Biochemist: This site on the DUF6398 domain-containing protein from Bacillales is largely made of loops, where greasy side chains lie beside exposed backbone. How does a helical minibinder of 63 residues cover the first while giving the second hydrogen-bond partners?

The target sequence is: MKDPKMLEKKEQLLQLVRGFCQEYLDEDYGQLSCKMVEKLGRKRTVPFMSGKLEIWAAGIIHAIGTINFLFDKSFEPYVSVHDICEYYGAAQSTTSQKSKLLRDMFKMGHFGGEFATQVSEQNNPFNKLISVNGIIVSDDFFEK

The starting binder is: QNFYERVAEMFKKKGITKENLKESIKKFFKEFAKLLGGDKDAILQYSLFFEELYQILKEIFSQ

In silico complex, binder last:
């Protein structure tokens, strides 16, 4: 049974992440961000009960974005870290620290993880690198 | 077979071993980063990816 104050903060955090994702990203990011908020709310010590909810929201978007290559302009969707920070009124360093905390907490990795977007294979940097730097990934690069 | 297992097979076919894996990934990231045009956020994002790649491949190569 969860504290009513926790449920209120959880709903506020859900609205914060949904707002950014609906305006600047897509439904997949929205669903993943809300999933993370729900998992945070199920912890015995609920992390977002302390600190500003806007910083938690920025960290959530940043954490999920990082493992899905969001910050690469050549992929879709794209937003900058500045865009996230400006939307939430959060400093980049604070957002980055919260993002790392979340990535460590959920053991978030690239590809095949529970927070991977549906298009994450299309954002695969090996596909981009092979097409642009064939010499680097050719026999020359990997020869002993 | 997952993404990292496919990459490990490709690396092994190219002669990468557990002993030279770390330097090979550092060299690869150094060349890849040149494509990012000094974009600090992209460089950080990819540095995290290449660090994860090393840790996972190191474990696969140890099996």
């Amino acid at each position: 049974m969860k504290d009513p104050k926790m449920l209120e903060k959880k709903e506020q955090l859900l609205q914060l992440v949904r707002g950014f994702c609906q305006e600047y990203l897509d439904e997949d990011y929205g669903q993943l961000s809300c999933k993370m908020v729900e998992k945070l709310g199920r912890k015995r010590t609920v992390p977002f009960m302390s600190g500003k909810l806007e910083i938690w929201a920025a960290g959530i978007i940043h954490a999920i974005g990082t493992i899905n290559f969001l910050f690469d302009k050549s992929f879709e969707p794209y937003v900058s870290v500045h865009d996230i920070c400006e939307y939430y009124g959060a400093a980049q360093s604070t957002t980055s620290q919260k993002s790392k905390l979340l990535r460590d907490m959920f053991k978030m990795g690239h590809f095949g993880g529970e927070f991977a977007t549906q298009v994450s294979e299309q954002n695969n940097p090996f596909n981009k690198l092979i097409s642009v730097n064939g010499i680097i990934v050719s026999d020359d690069f990997f020869e002993k | 077979q997952n993404f990292y297992e496919r990459v490990a097979e490709m690396f092994k076919k190219k002669g990468i071993t557990k002993e030279n894996l770390k330097e090979s990934i550092k060299k690869f990231f150094k060349e890849f980063a040149k494509l990012l045009g000094g974009d600090k956020d992209a460089i950080l994002q990819y540095s995290l990816f290449f660090e994860e790649l090393y840790q996972i491949l190191k474990e696969i190569f140890s099996q």

Structural biologist: It begins with three helices, the third laying Q45, Y46, F49 and E52 across the target's loops. All structures and binding effects here are computed from modelled interfaces, not measured.

Biochemist: Does K14->R, in the binder's first helix, weaken the interaction?

Structural biologist: No, the interaction is predicted to tighten. K14 rests against target F142, whereas arginine lies along target I136 and hydrogen-bonds to its backbone. Its longer reach and broad guanidinium group may suit that loop. This becomes the running best.

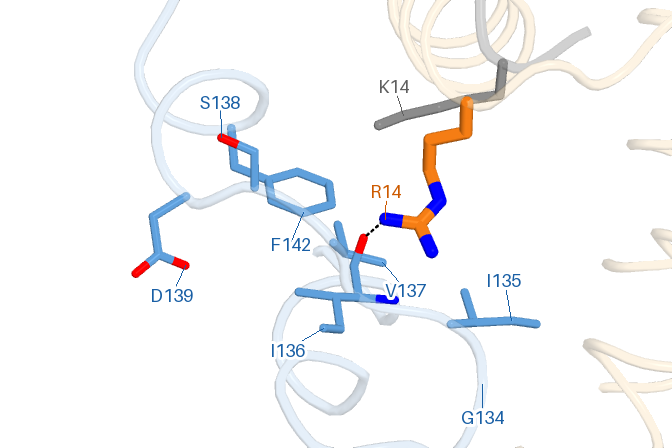
K14->R near target I136 and F142, with the old side chain gray, the new one orange and target residues blue. Here and below, any dashes link polar atoms that lie close in one sampled model; the discussion ignores those that don't recur across predictions.

Biochemist: What do you predict for complex formation with R14->K plus F49->W in the third helix?

Structural biologist: It is predicted to be strongly disfavoured. Lysine trades the backbone bond to target I136 for one to I135. Tryptophan keeps phenylalanine's target neighbours, F69, H110, F111, P125 and F126, but binder F3 loses target F111. This trial cannot apportion the blame, and both changes are dropped.

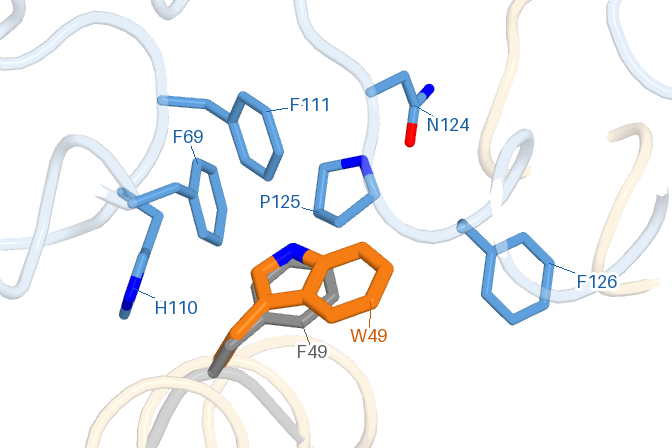
F49->W among target F69, H110, F111, P125 and F126.

Biochemist: Which way does binding move with F3->V in the first helix and F28->Y in the second?

Structural biologist: Sharply downward, by prediction. Position 3 leaves target F111 and N124 for F126, while position 28 leaves target L129 and I135 for N133. Valine may be too short, or tyrosine's hydroxyl unwelcome among hydrocarbons. Neither stays.

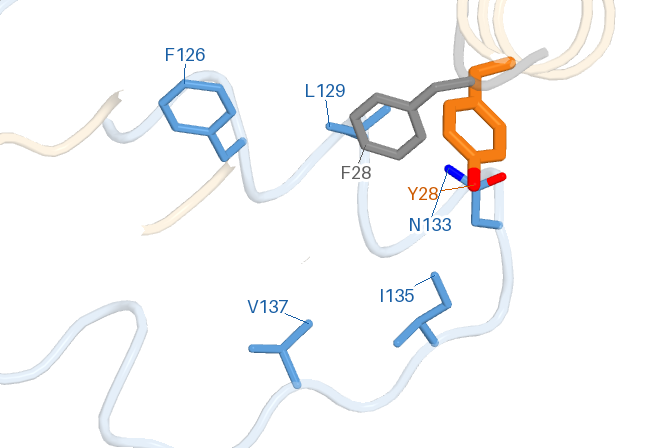
F28->Y near target L129, N133 and I135.

Biochemist: What happens when the second helix carries F32->R?

Structural biologist: Predicted binding stays about level. The ring's contacts with target P125, K128 and L129 give way to a salt bridge with target D72 and a hydrogen bond to S74, and the binder shifts. Polar gains perhaps offset lost burial. The running best keeps F32.

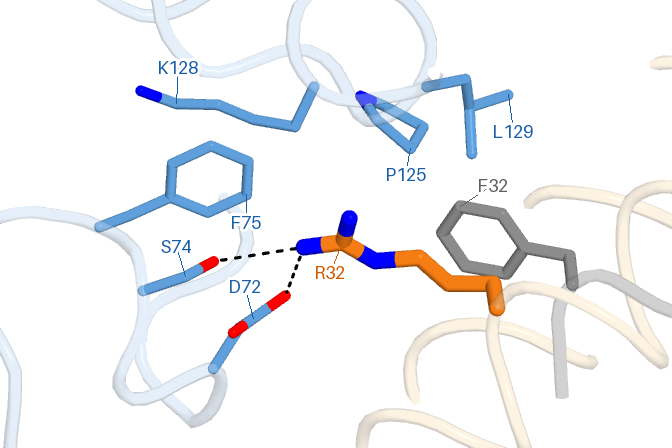
F32->R with target D72, S74, P125, K128 and L129.

Biochemist: Does M10->I, in the first helix, sacrifice binding strength?

Structural biologist: No, predicted strength is roughly preserved. Methionine reaches target F126 and V137, while the shorter, branched isoleucine makes no lasting contact. Those contacts seem dispensable, but with nothing gained, M10 remains.

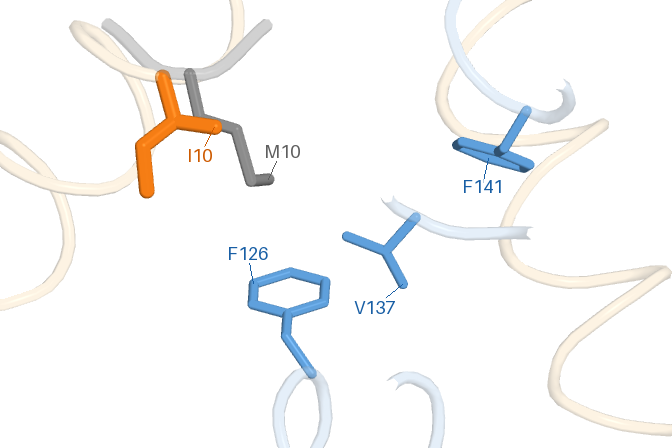
M10->I near target F126, V137 and F141.

Biochemist: Does F3->M weaken the interaction?

Structural biologist: Yes, in the prediction it does. Methionine keeps target F111 and N124 and even adds F126, so the contacts alone don't explain the loss. A rigid aromatic face may fit better than a flexible chain. F3 stays.

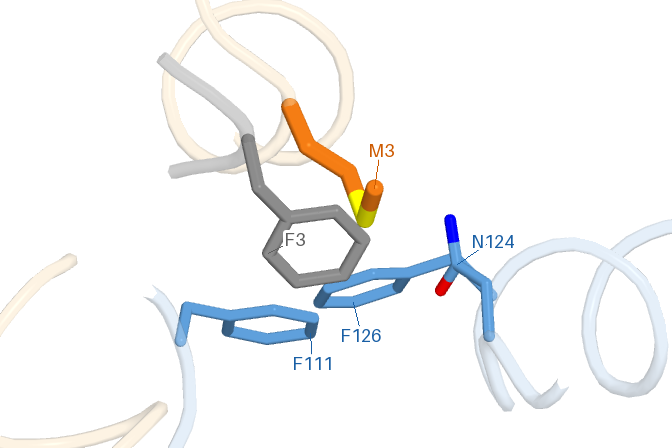
F3->M beside target F111, N124 and F126.

Biochemist: How should F49->W alone affect complex formation?

Structural biologist: It is predicted to be disfavoured, though less than when paired with R14->K. The indole meets the same target residues as phenylalanine, and binder F3 again loses target F111. I infer that the extra bulk disturbs the surrounding fit. F49 is retained.

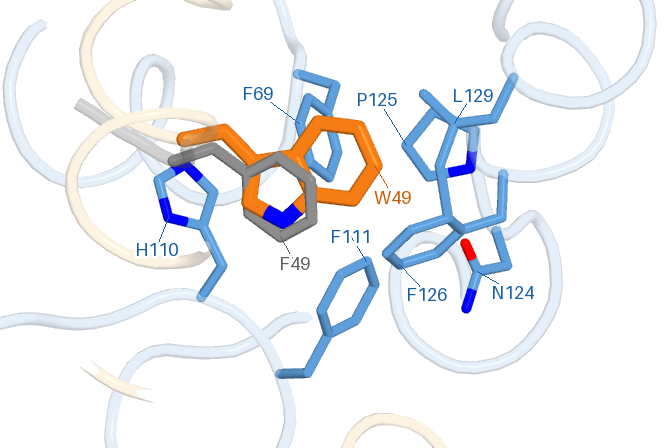
F49->W surrounded by target F69, H110, F111, P125, F126 and L129.

Biochemist: In which direction does F3->Q take binding?

Structural biologist: Steeply downward, the modelling says. Glutamine hydrogen-bonds to target N124 and touches F126, but gives up F111. The binder shifts, its F32 losing target L129 and its Y46 losing target P125. An amide seems a poor replacement for the ring, and it is discarded.

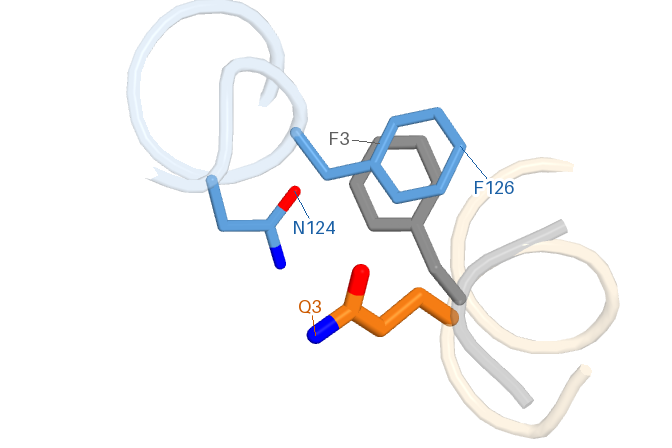
F3->Q near target N124 and F126, with the old binder laid onto the new pose.

Biochemist: What happens with K26->D in the second helix?

Structural biologist: Binding is expected to stay level. Neither side chain engages the target consistently, which probably explains why reversing the charge matters so little. Binder F50 picks up target P125 without evident benefit, and K26 stays.

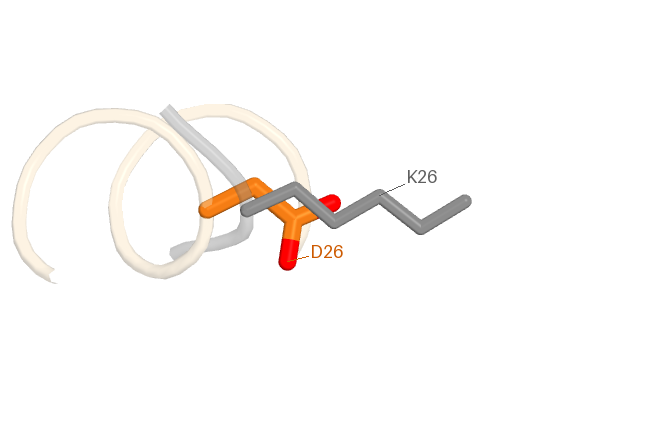
K26->D, with no target residue close enough to be drawn.

Biochemist: Does E52->S, in the third helix, sacrifice strength?

Structural biologist: Yes, a great deal of predicted strength. Glutamate lies against target G109 and H110, hydrogen-bonding to both the backbone and the side chain of H110. Serine merely grazes that histidine, apparently too short to make those bonds. E52 is kept.

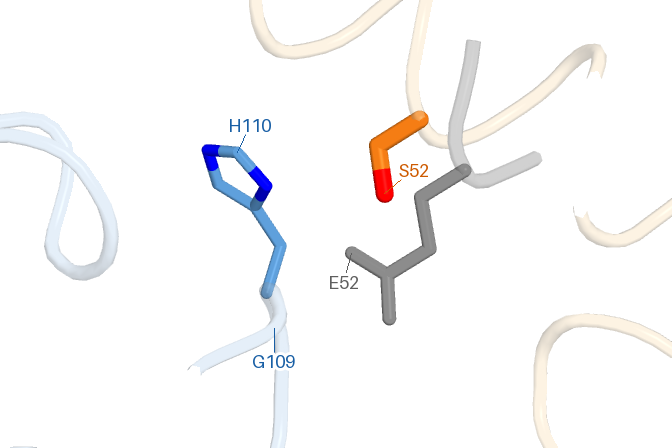
E52->S opposite target G109 and H110.

Biochemist: Does F32->L weaken the interaction?

Structural biologist: No, it is predicted to be essentially unaffected. Leucine keeps target K128 but lets go of P125 and L129, while binder R6 gains a salt bridge with target E121. The ring again looks replaceable, though the running best is unchanged.

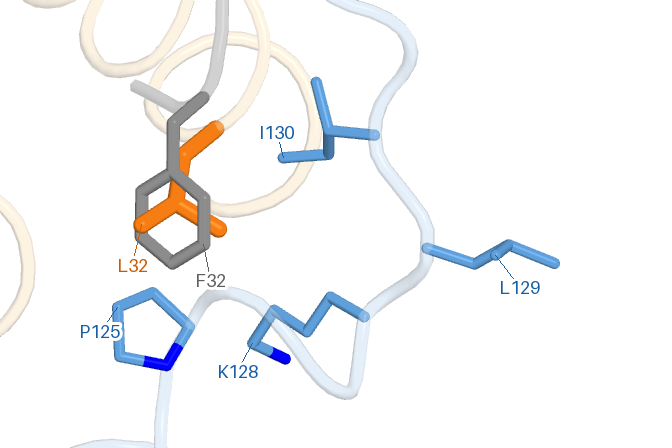
F32->L near target P125, K128 and L129.

Biochemist: What is your prediction for complex formation with Q45->I in the third helix?

Structural biologist: It is strongly disfavoured in the model. Isoleucine still touches target T66, F69 and F71, but cannot make glutamine's hydrogen bonds to the backbone of target L70 and F71. Covering that backbone without a polar partner is probably costly, so Q45 stays.

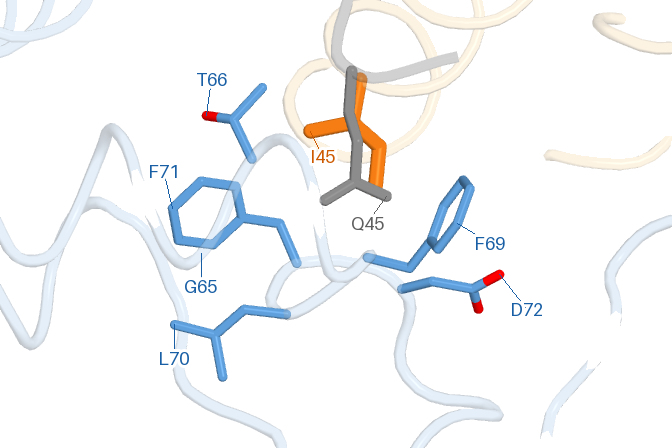
Q45->I beside target T66, F69, L70 and F71.

Biochemist: Which way does binding go with F32->R and L35->E, both in the second helix?

Structural biologist: Upward: predicted binding improves. Where phenylalanine only leaned on the loop, arginine hydrogen-bonds to the backbone of target P125 and N127, and it keeps L129. L35 lay against target K128 and V132, whereas glutamate just brushes K128. Binder F3 also gains target P125 and F142. F32->R alone was neutral, so glutamate may help arginine settle here, but L35->E is untested alone. The pair joins R14 in the running best.

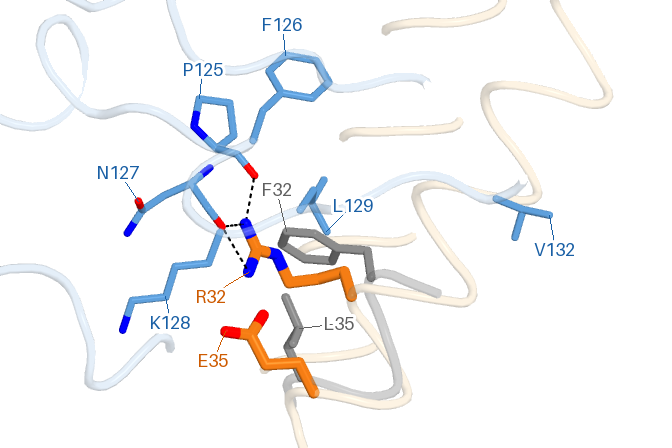
F32->R and L35->E along target P125, N127, K128, L129 and V132.

Biochemist: What happens when that helix also carries L36->H?

Structural biologist: Predicted binding deteriorates. Leucine has no persistent target contact, while histidine reaches target D72. The binder shifts, with its F3 losing target P125 and F141 and its R6 losing F141. The new contact may not repay that rearrangement, and L36 remains.

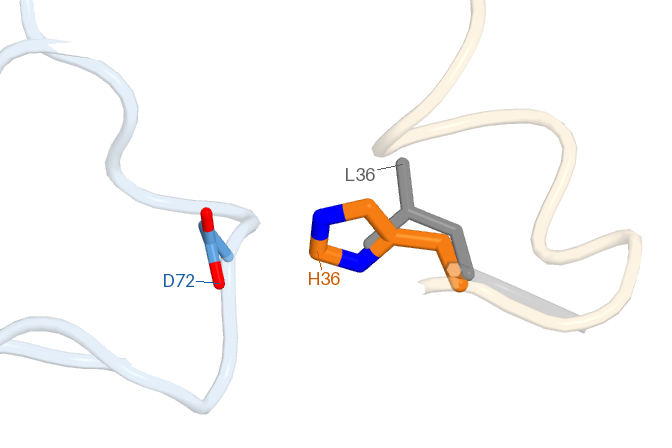
L36->H next to target D72.

Biochemist: Does E31->D, also in the second helix, sacrifice strength?

Structural biologist: Yes, the predicted loss is large. Glutamate lies along target L129 and I130 and hydrogen-bonds to the I130 backbone. Aspartate has the same charge but is a methylene shorter and holds none of this, so reach appears decisive. Binder F3 also loses target P125 and F141. E31 stays.

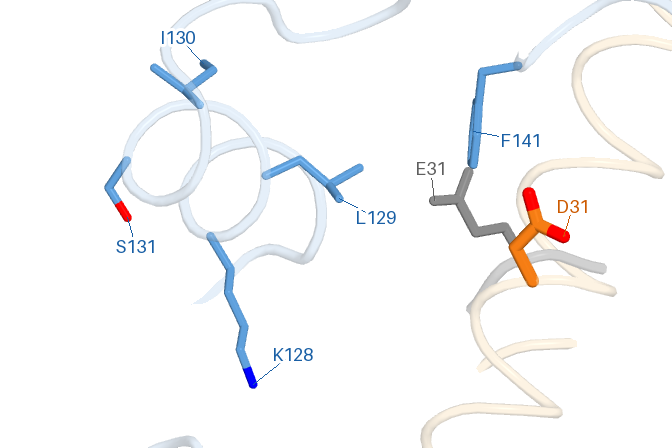
E31->D near target K128, L129, I130 and S131.

Biochemist: Do L48->T and E52->N, in the third helix, weaken the interaction?

Structural biologist: Yes, severely by prediction, although the binder cannot be placed reliably, so its new contacts are unknown. L48 only skimmed target T66, R103 and H110, while E52 bonded to H110. The serine result makes me suspect E52->N, but this trial doesn't isolate it. Both are dropped.

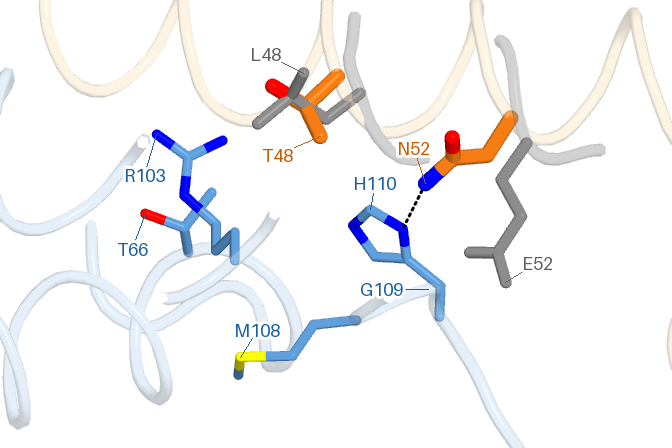
L48->T and E52->N near target T66, R103, G109 and H110.

Biochemist: How should A42->S, in the same helix, affect complex formation?

Structural biologist: It is predicted to be heavily disfavoured. Alanine scarcely meets target F71, while serine hydrogen-bonds to its backbone. Yet the binder shifts, with its F3 and V7 losing target F141 and F3 also losing P125. The new bond may come at the expense of the wider fit. A42 remains.

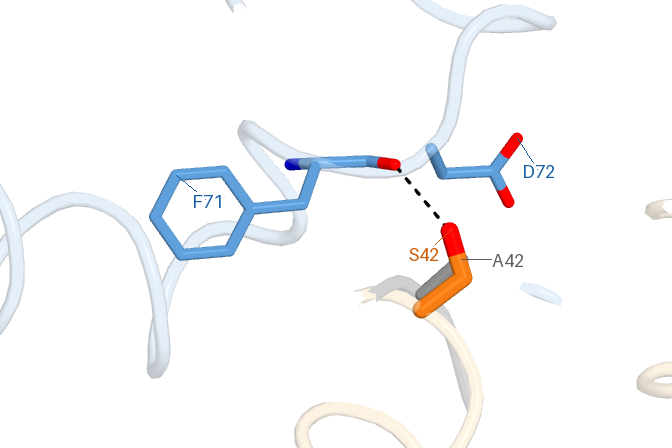
A42->S beside target F71 and D72.

Biochemist: In which direction do L48->M and F49->L move binding?

Structural biologist: Far downward, as modelled. Methionine makes fuller contact than L48 with target T66 and R103. Leucine at 49 keeps target F69, H110 and F111 but loses P125 and F126, and binder F3 and V7 lose target F141. The missing ring is a plausible cause, though the changes are not separated. Neither is kept.

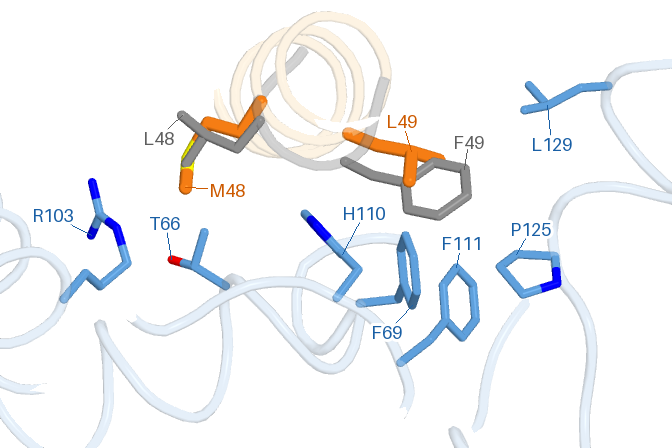
L48->M and F49->L among target T66, F69, R103, H110, F111 and P125.

Biochemist: What happens to binding with L48->V?

Structural biologist: It is predicted to improve. Leucine's glancing contacts with target T66, R103 and H110 become a steady one with T66. The compact branched side chain may simply nest there better. This becomes the running best.

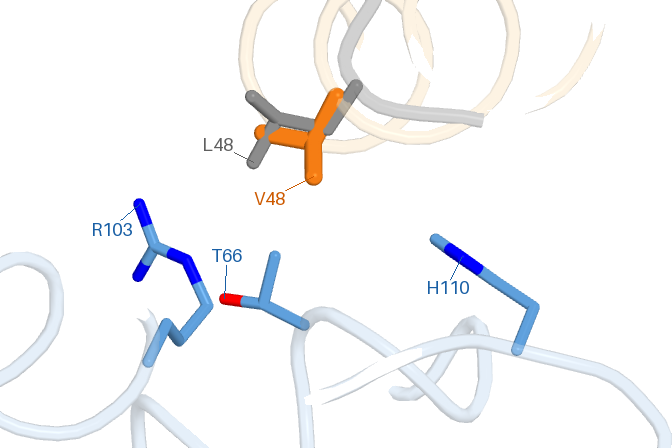
L48->V near target T66, R103 and H110.

Biochemist: Which design comes out best overall?

Structural biologist: That one, carrying K14->R, F32->R, L35->E and L48->V. It is predicted to bind far better than the start, with a confidently modelled interface.

Its sequence is: QNFYERVAEMFKKRGITKENLKESIKKFFKERAKELGGDKDAILQYSVFFEELYQILKEIFSQ

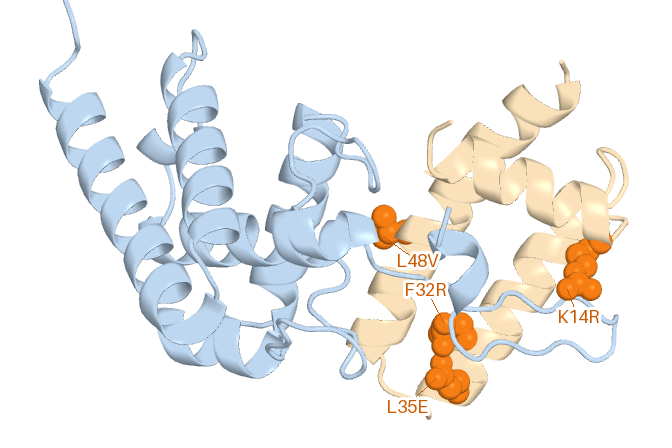
The whole final complex, with the target pale blue, the binder pale orange and side chains that differ from the start as orange spheres.

Biochemist: So what does this target want from a binder?

Structural biologist: The predictions favour phenylalanine at binder positions 3 and 49, against the hydrophobic patch around target F111 and P125, with compact valine at 48 against target T66. Binder F28 and Y46 also line the interface, though neither was changed alone.

They also favour polar side chains long enough to reach loop backbone: binder Q45 for target L70 and F71, E52 for target H110, and R32, accompanied by E35, for target P125 and N127. Binder R14 and E31 are preferred too, although their contacts are not evident in the final model. Binder positions 10 and 26 tolerate the changes tried.

They argue against shortening E31 or E52, removing the amide at 45, enlarging F49 or replacing the ring at 3. New polar contacts from positions 36 and 42 are also disfavoured, apparently because they unsettle the rest of the interface.